The binder, a nanobody, covers a patch of a transcriptional regulator where helices, a strand edge and loops meet, presenting small hydrophobic side chains and exposed backbone.

Target: MSTLLLLTSALQPSAEVLPGLALLGHHVKILPAEGSALLEAPEADLLLVDGRQDLAHARDLCRLIRTTGTEVPVILVTTEGGLAVVSHDWGMDDVVLHTCGPAELEARIKLAIGRLTAARDAADPDAHVIRSGEVVVDDATYTAKVGKRPLDLTFKEFELLKFLAQHPGRVFSRQQLLQEVWGYDYFGGTRTVDVHVRRLRAKLGPENETLIGTVRNVGYRFVLPTKESKQAEADARAAEASVDRASASA

Starting binder: QVQLVESGGGSVQAGGSLRLSCAASGVTDGIIAMGWFRQAPGKQREFVAAIVLVVGLIYYADSVKGRFTITRDNAKNTMYLQMDSLKPEDTAVYYCNAVGENPRGEWERYWGQGTQVTVSS

Computed backbone of the complex, before any changes:
Amino acid sequence: MSTLLLLTSALQPSAEVLPGLALLGHHVKILPAEGSALLEAPEADLLLVDGRQDLAHARDLCRLIRTTGTEVPVILVTTEGGLAVVSHDWGMDDVVLHTCGPAELEARIKLAIGRLTAARDAADPDAHVIRSGEVVVDDATYTAKVGKRPLDLTFKEFELLKFLAQHPGRVFSRQQLLQEVWGYDYFGGTRTVDVHVRRLRAKLGPENETLIGTVRNVGYRFVLPTKESKQAEADARAAEASVDRASASA
Amino acid sequence: QVQLVESGGGSVQAGGSLRLSCAASGVTDGIIAMGWFRQAPGKQREFVAAIVLVVGLIYYADSVKGRFTITRDNAKNTMYLQMDSLKPEDTAVYYCNAVGENPRGEWERYWGQGTQVTVSS
Repeated sequence: MSTLLLLTSALQPSAEVLPGLALLGHHVKILPAEGSALLEAPEADLLLVDGRQDLAHARDLCRLIRTTGTEVPVILVTTEGGLAVVSHDWGMDDVVLHTCGPAELEARIKLAIGRLTAARDAADPDAHVIRSGEVVVDDATYTAKVGKRPLDLTFKEFELLKFLAQHPGRVFSRQQLLQEVWGYDYFGGTRTVDVHVRRLRAKLGPENETLIGTVRNVGYRFVLPTKESKQAEADARAAEASVDRASASA
Repeated sequence: QVQLVESGGGSVQAGGSLRLSCAASGVTDGIIAMGWFRQAPGKQREFVAAIVLVVGLIYYADSVKGRFTITRDNAKNTMYLQMDSLKPEDTAVYYCNAVGENPRGEWERYWGQGTQVTVSS
């Protein structure tokens, strides 16, 4: 599942721009076909630019996206006539016909994202590595470790740890985590999130389970240790040990 | 905001037919696509068929193409799946699905509760 932005002025994008897109399991956000729309847009894995009606405007938008240093692949949606005039200097990574079927569209999306990922890996071999405190997640090899110790994670446990570690300090609700890690078409309850957090904490071990924090009545977050956080944790452990001794003498 | 209710499931002999219905209710004016998925015991959920609304484009999984037919009654907000030449491999819980666009331009998916289809040899 990927997050896709579709830049268009169409009133019915699913009917007018790319009907096959509605059948794919991606999270889609429709935005105006203007560069200003990207200033407040969510982070995305790929941009789709509607060039069916005003190809010159779409060209200028593709160029603008390229020149702002955006590291997100761009696919231009066009007509047969538009295919005849597209050029390498417009800045998009691929083109599709607006009549493109869902299988072709999915393949082009996967290829565009994969090519960018491979280029990033070739230019910076550590680009696929997420480092948050002692946790290191390698997205290329689907491996994770804490300190020097490898973690034996299932695929969903890996994806959950990766997502949380990518956004340290941010709180996510169970519904947000279900959508982001399992996908919006997942059939199941939010209990799945709780089960995976419990398993992940167990695999992180007693010294590291607090890296995944619960925010009561809200959800979960990845907690980076700081000097203050480490001192607060040390103080809490000392206080807990003191209470334990008092309880045992009673 | 969208409720989906499936009906028409049941048991049938191999080679028989069934017709599933999915009625959509609630805030239905944002629905852009509707479809069917199925899940057999111990297997992952798989795509069966879908229709992209307004343009009426229809897609089928290869495993059902030529045997299943999706249709829609716009007046009743109801989608149908005619299943002919049924095989034991078609035994599954069938789920109705809809995709809606909300006012913020985000696409959301809605699921029904499922209806059992059993095909005996």

All structures and outcomes here are computed, not measured. Numbering is sequential along each chain, not by an antibody scheme. Each trial modifies the baseline, the best design so far. Substituted residues are the binder's, and the residues they touch are the target's.

Problem. Trial 1 is A33->Y/V54->T/Y59->W/W107->T. A33 in CDR1 grazes A22 and L23. In CDR2, V54 touches A15, while Y59 touches L23 and P102. W107 in CDR3 lies against S14, L21, A22, V28 and I30. How does the variant fare?

Solution. It is predicted to bind far worse and has no reliable placement, so the baseline stays. Losing the broad aromatic contact at 107 is a plausible cause, though not an isolated one.

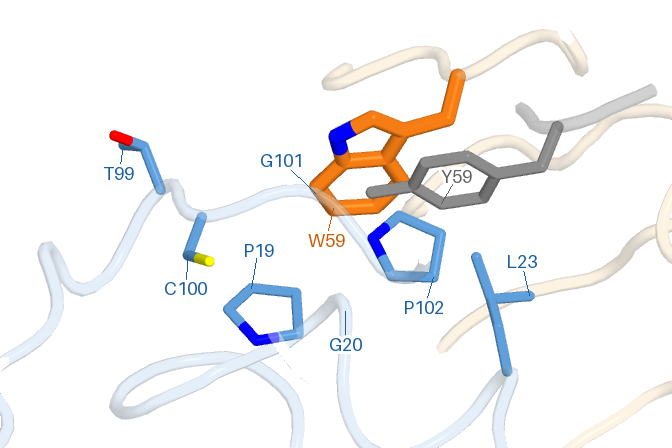
Y59->W near target P19, L23 and P102, with the old side chain gray, the new one orange and target residues blue. These views use one predicted model apiece and draw its polar contacts as dashes; the text counts only contacts that most of the models share.

Problem. Trial 2 makes V54->A/V99->I/E101->R/R104->L. V54 touches A15. In CDR3, V99 brushes A22, E101 brushes P13 and I30, and R104 makes a backbone hydrogen bond to K29. What follows?

Solution. Predicted affinity decreases sharply, and the set is dropped. No dependable pose emerges. Reversing the charge at 101 may contribute, but the substitutions cannot be separated.

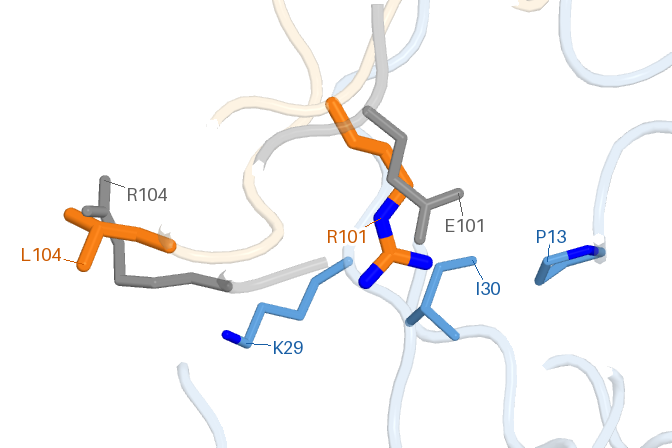
E101->R and R104->L, overlaid on the earlier pose, near target P13, K29 and I30.

Problem. Trial 3, E101->D, shortens the glutamate that brushes P13 and I30. What is the effect?

Solution. This is expected to hurt, so glutamate stays. Aspartate keeps the charge but makes no lasting contact, suggesting that reach matters in this pose.

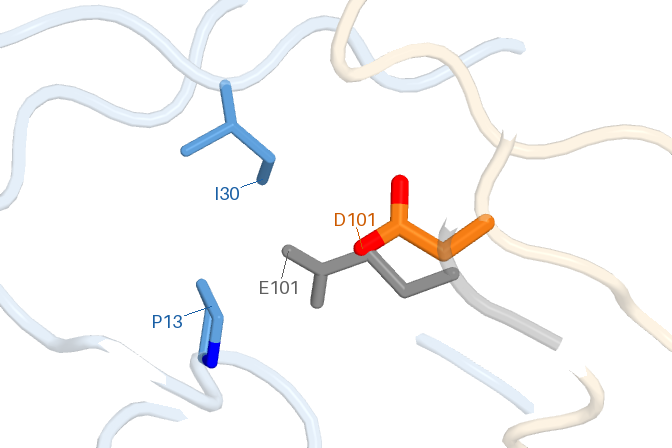
E101->D beside target P13 and I30.

Problem. Trial 4 is G105->N, at a CDR3 glycine whose backbone hydrogen-bonds to that of I30. What does a side chain do here?

Solution. The substitution is computed to be unfavorable and is discarded. Asparagine keeps the bond and rests against I30, but binder I32 loses A22. The loops may shift to accommodate it.

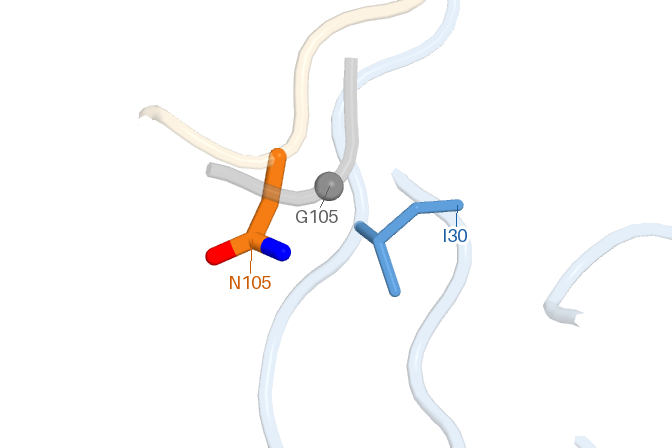
G105->N beside target I30.

Problem. Trial 5, E101->F, puts a ring in place of the acid near P13 and I30. How does it compare?

Solution. Predicted affinity decreases greatly, leaving the baseline unchanged. The binder has no credible pose, perhaps because this spot suits a flexible polar group better than a rigid ring.

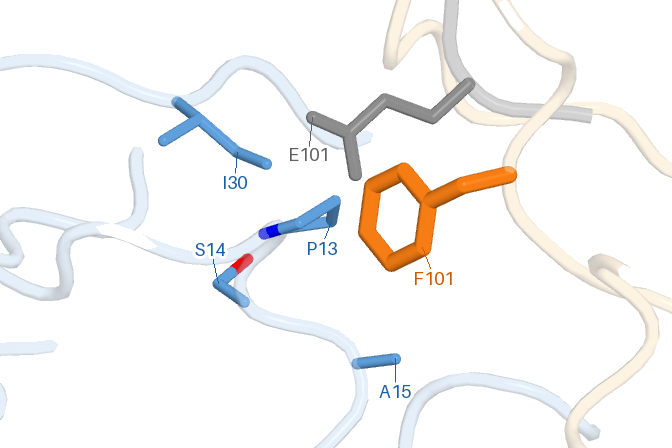
E101->F near target P13, S14, A15 and I30.

Problem. Trial 6 combines A33->V/L57->Y/G105->N/W107->F. A33 grazes A22 and L23, L57 in CDR2 touches P19, G105 bonds to I30, and W107 spans S14, L21, A22, V28 and I30. What results?

Solution. The variant is predicted to bind better and becomes the baseline. V33 packs against A22, Y57 reaches T99 as well as P19, and N105 adds packing on I30. F107 gives up S14 but retains the hydrophobic contacts and a backbone bond to V28. Since G105->N was unfavorable alone, the others may outweigh it or change its setting.

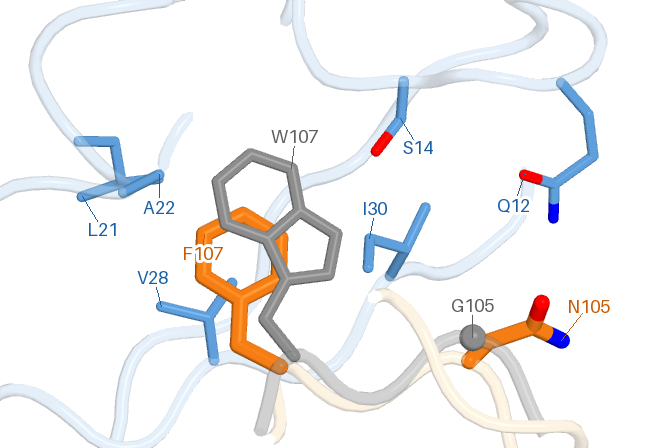
W107->F and G105->N, with the old binder overlaid on the new pose, near target L21, A22, V28 and I30.

Problem. Trial 7 is I32->Y/V33->N/Y59->I/R104->T. I32 in CDR1 touches A15, V33 touches A22, Y59 meets L23 and P102, and R104 bonds to K29. Which way does the prediction move?

Solution. The set is computed to be strongly unfavorable and is rejected. The pose shifts, Y32 adds Q12, N33 hydrogen-bonds to S14, and T104 keeps the K29 bond. I59 only skims P19, L23 and P102, so lost aromatic packing may outweigh the new contacts.

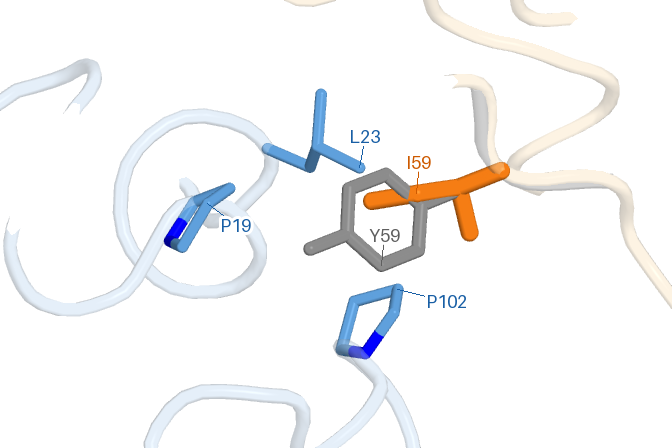
Y59->I, with the old binder overlaid on the new pose, near target P19, L23 and P102.

Problem. Trial 8, I32->N, makes the residue against A15 polar. What happens?

Solution. Predicted affinity increases, and N32 joins the baseline. It keeps A15 and hydrogen-bonds to S14, which isoleucine's side chain cannot do. Binder framework residues F37 and F47 gain L23 and P102, respectively, while some CDR2 contacts lapse. The new bond probably helps, as the framework contacts also appeared in trial 7.

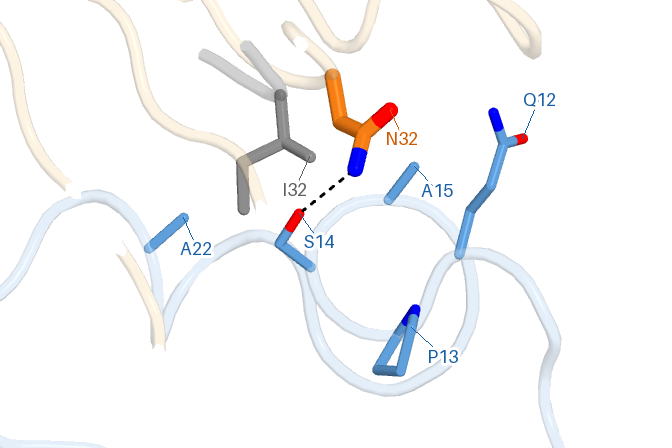
I32->N near target Q12, S14 and A15.

Problem. Trial 9 is F107->Q. The ring now touches L6, P13, S14, L21, A22, V28 and I30. How does an amide compare?

Solution. The variant is predicted to bind worse, so phenylalanine stays. Glutamine hydrogen-bonds to S14 but loses L6, P13, L21 and I30, and binder N32 loses its own S14 bond. A polar group apparently cannot replace the ring's hydrophobic coverage.

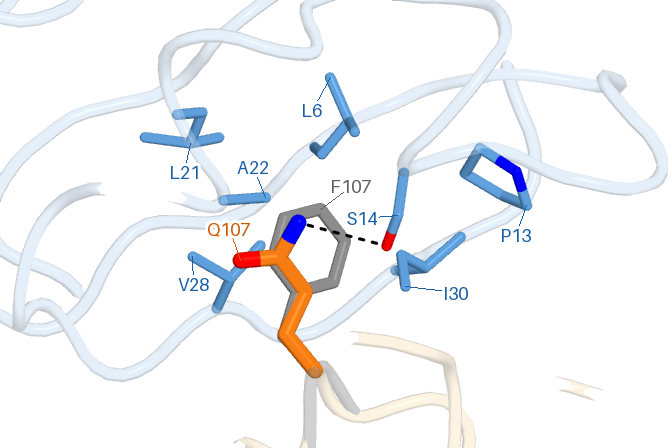
F107->Q among target L6, S14, L21, V28 and I30.

Problem. Trial 10 revisits E101->D, now that E101 touches Q12, P13 and I30 and hydrogen-bonds to S14 and its backbone. What is the effect in this setting?

Solution. Predicted affinity is essentially unchanged, and E101 is retained. Aspartate loses I30 but preserves the S14 bonds. Unlike in trial 3, the shorter acid reaches the target, which may explain the tolerance.

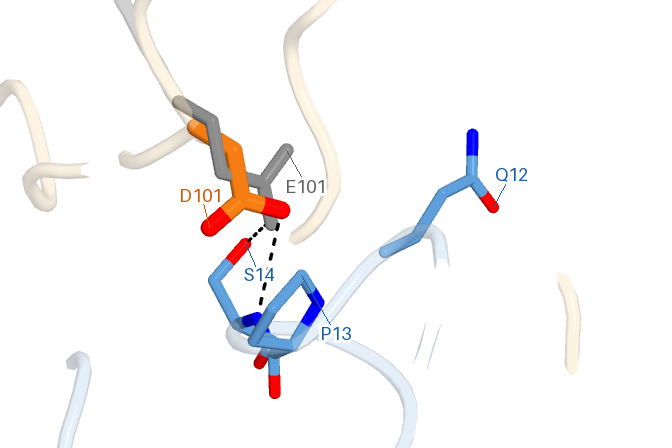
E101->D, with the old binder overlaid on the new pose, near target Q12, P13 and S14.

Problem. Trial 11, L53->P, alters a CDR2 residue with no persistent target contact. What comes of it?

Solution. It is expected to help and is carried forward. Proline makes no lasting contact either, but binder Y57 regains P19 and hydrogen-bonds to H98, while binder Y59 regains L23. Proline restricts the backbone and may hold the loop in a more suitable shape.

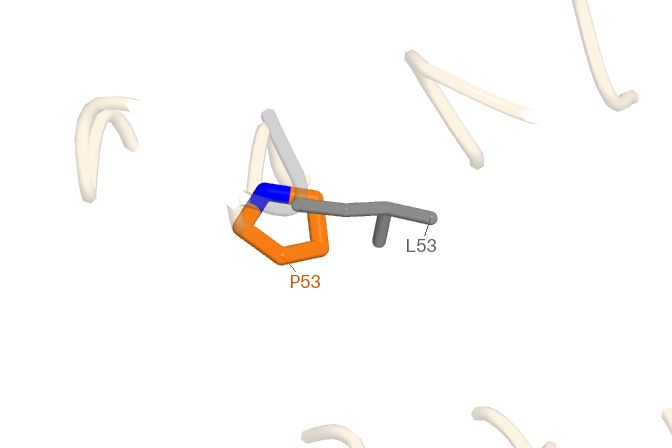
L53->P, with no target residue close enough to draw.

Problem. Trial 12 makes V52->S/Y57->K/Y59->I/N105->I. V52 in CDR2 touches A15 and P19. Y57 covers P19, H98 and T99, while Y59 covers P19, L23, G101 and P102 and bonds to the T99 backbone. N105 pairs with I30. How does this fare?

Solution. The variant is predicted to bind much worse, lacks a trustworthy pose and is dropped. Removing both tyrosines sacrifices rings and hydroxyls together, a likely but unproven cause.

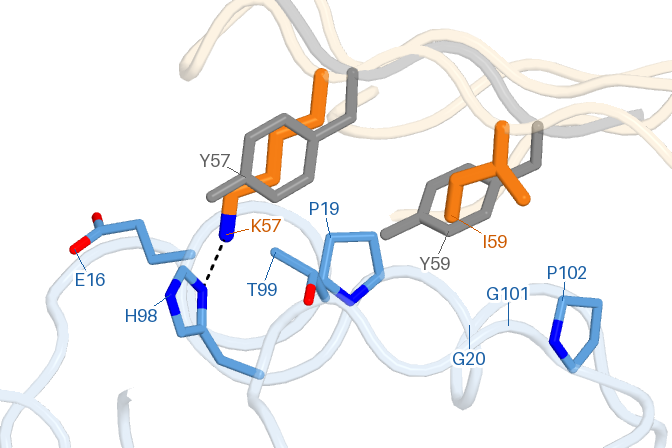
Y59->I and Y57->K near target P19, H98, T99 and P102.

Problem. Trial 13, V33->T, swaps a methyl for a hydroxyl against A22 and L23. What is the result?

Solution. Predicted affinity decreases, and valine remains. Threonine keeps A22 but loses L23, and binder N32 and Y59 lose hydrogen bonds to Q12 and T99, respectively. The shapes are similar, so polarity probably suits this nonpolar spot poorly.

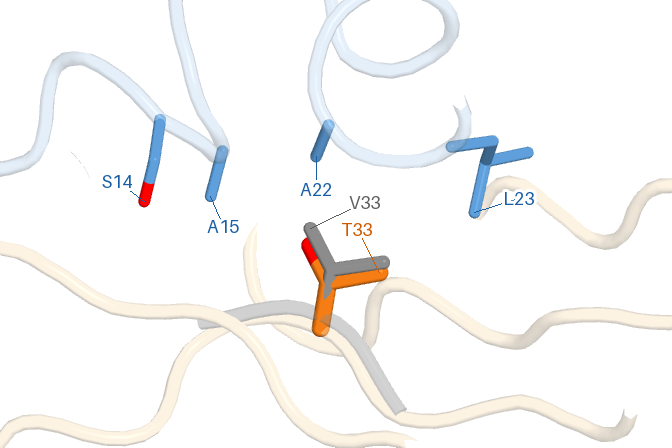
V33->T, with the old binder overlaid on the new pose, near target A22 and L23.

Problem. Trial 14, F107->W, restores the original residue where phenylalanine touches L6, S14, L21, A22, V28 and I30. How does the larger ring do?

Solution. It is expected to hurt greatly and is not kept. Tryptophan loses L6, binder E101 loses Q12 and I30, and binder Y59 loses its T99 bond. The extra bulk may keep the binder from seating closely.

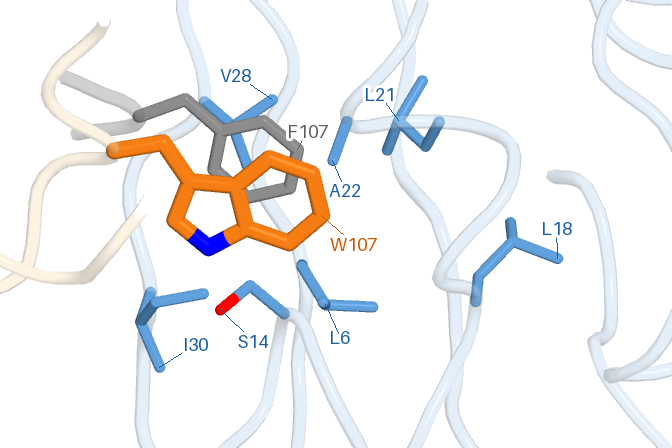
F107->W, with the old binder overlaid on the new pose, near target L6, L21, V28 and I30.

Problem. Trial 15 is V54->P/V99->M/N105->H/R109->F. V54 grazes Q12 and A15, V99 touches A22, N105 pairs with I30, and R109 in CDR3 hydrogen-bonds to the backbone of A22, L24 and H26. What follows?

Solution. The combination is computed to be highly unfavorable, so the baseline stands. P54 packs against A15, M99 adds S14, and H105 keeps the I30 bond. F109 rests on A22 and G25 but cannot supply arginine's hydrogen bonds, plausibly the main cost.

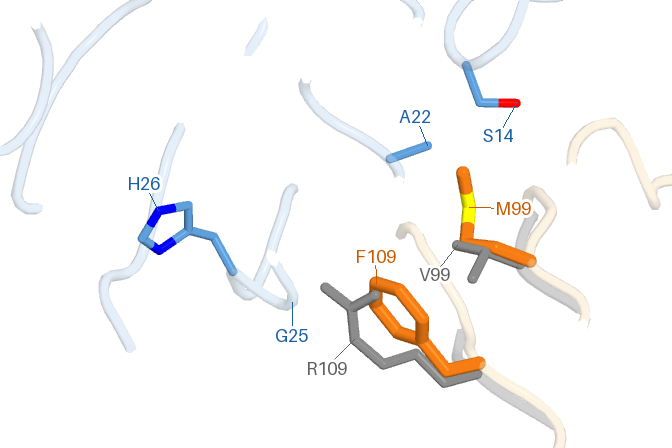
R109->F and V99->M, with the old binder overlaid on the new pose, near target S14, A22, G25 and H26.

The best design overall comes from trial 11 and carries I32->N/A33->V/L53->P/L57->Y/G105->N/W107->F. It is predicted to bind far better than the starting binder, with a confidently modelled interface.

Final binder: QVQLVESGGGSVQAGGSLRLSCAASGVTDGINVMGWFRQAPGKQREFVAAIVPVVGYIYYADSVKGRFTITRDNAKNTMYLQMDSLKPEDTAVYYCNAVGENPRNEFERYWGQGTQVTVSS

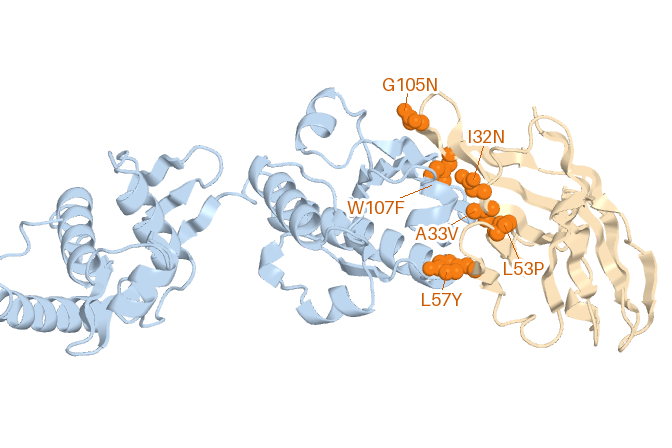
The final complex, with the target pale blue, the binder pale orange and side chains that differ from the start as orange spheres.

For this target, the predictions favor phenylalanine at binder position 107, filling the hydrophobic patch around target L6, L21, V28 and I30, and valine at 33 against target A22 and L23. Target S14 is best met by asparagine at 32 and an acid at 101, while proline at 53 appears to support CDR2.

The modelled interface also rests on binder Y57 and Y59 over target P19 and the H98–P102 stretch, binder R109 bonding to exposed backbone, and CDR3 pairing with the target strand at V28 and I30, though their individual contributions are less certain. The predictions argue against tryptophan or glutamine at 107, threonine at 33 and phenylalanine at 101, and suggest caution in removing the tyrosines or R109.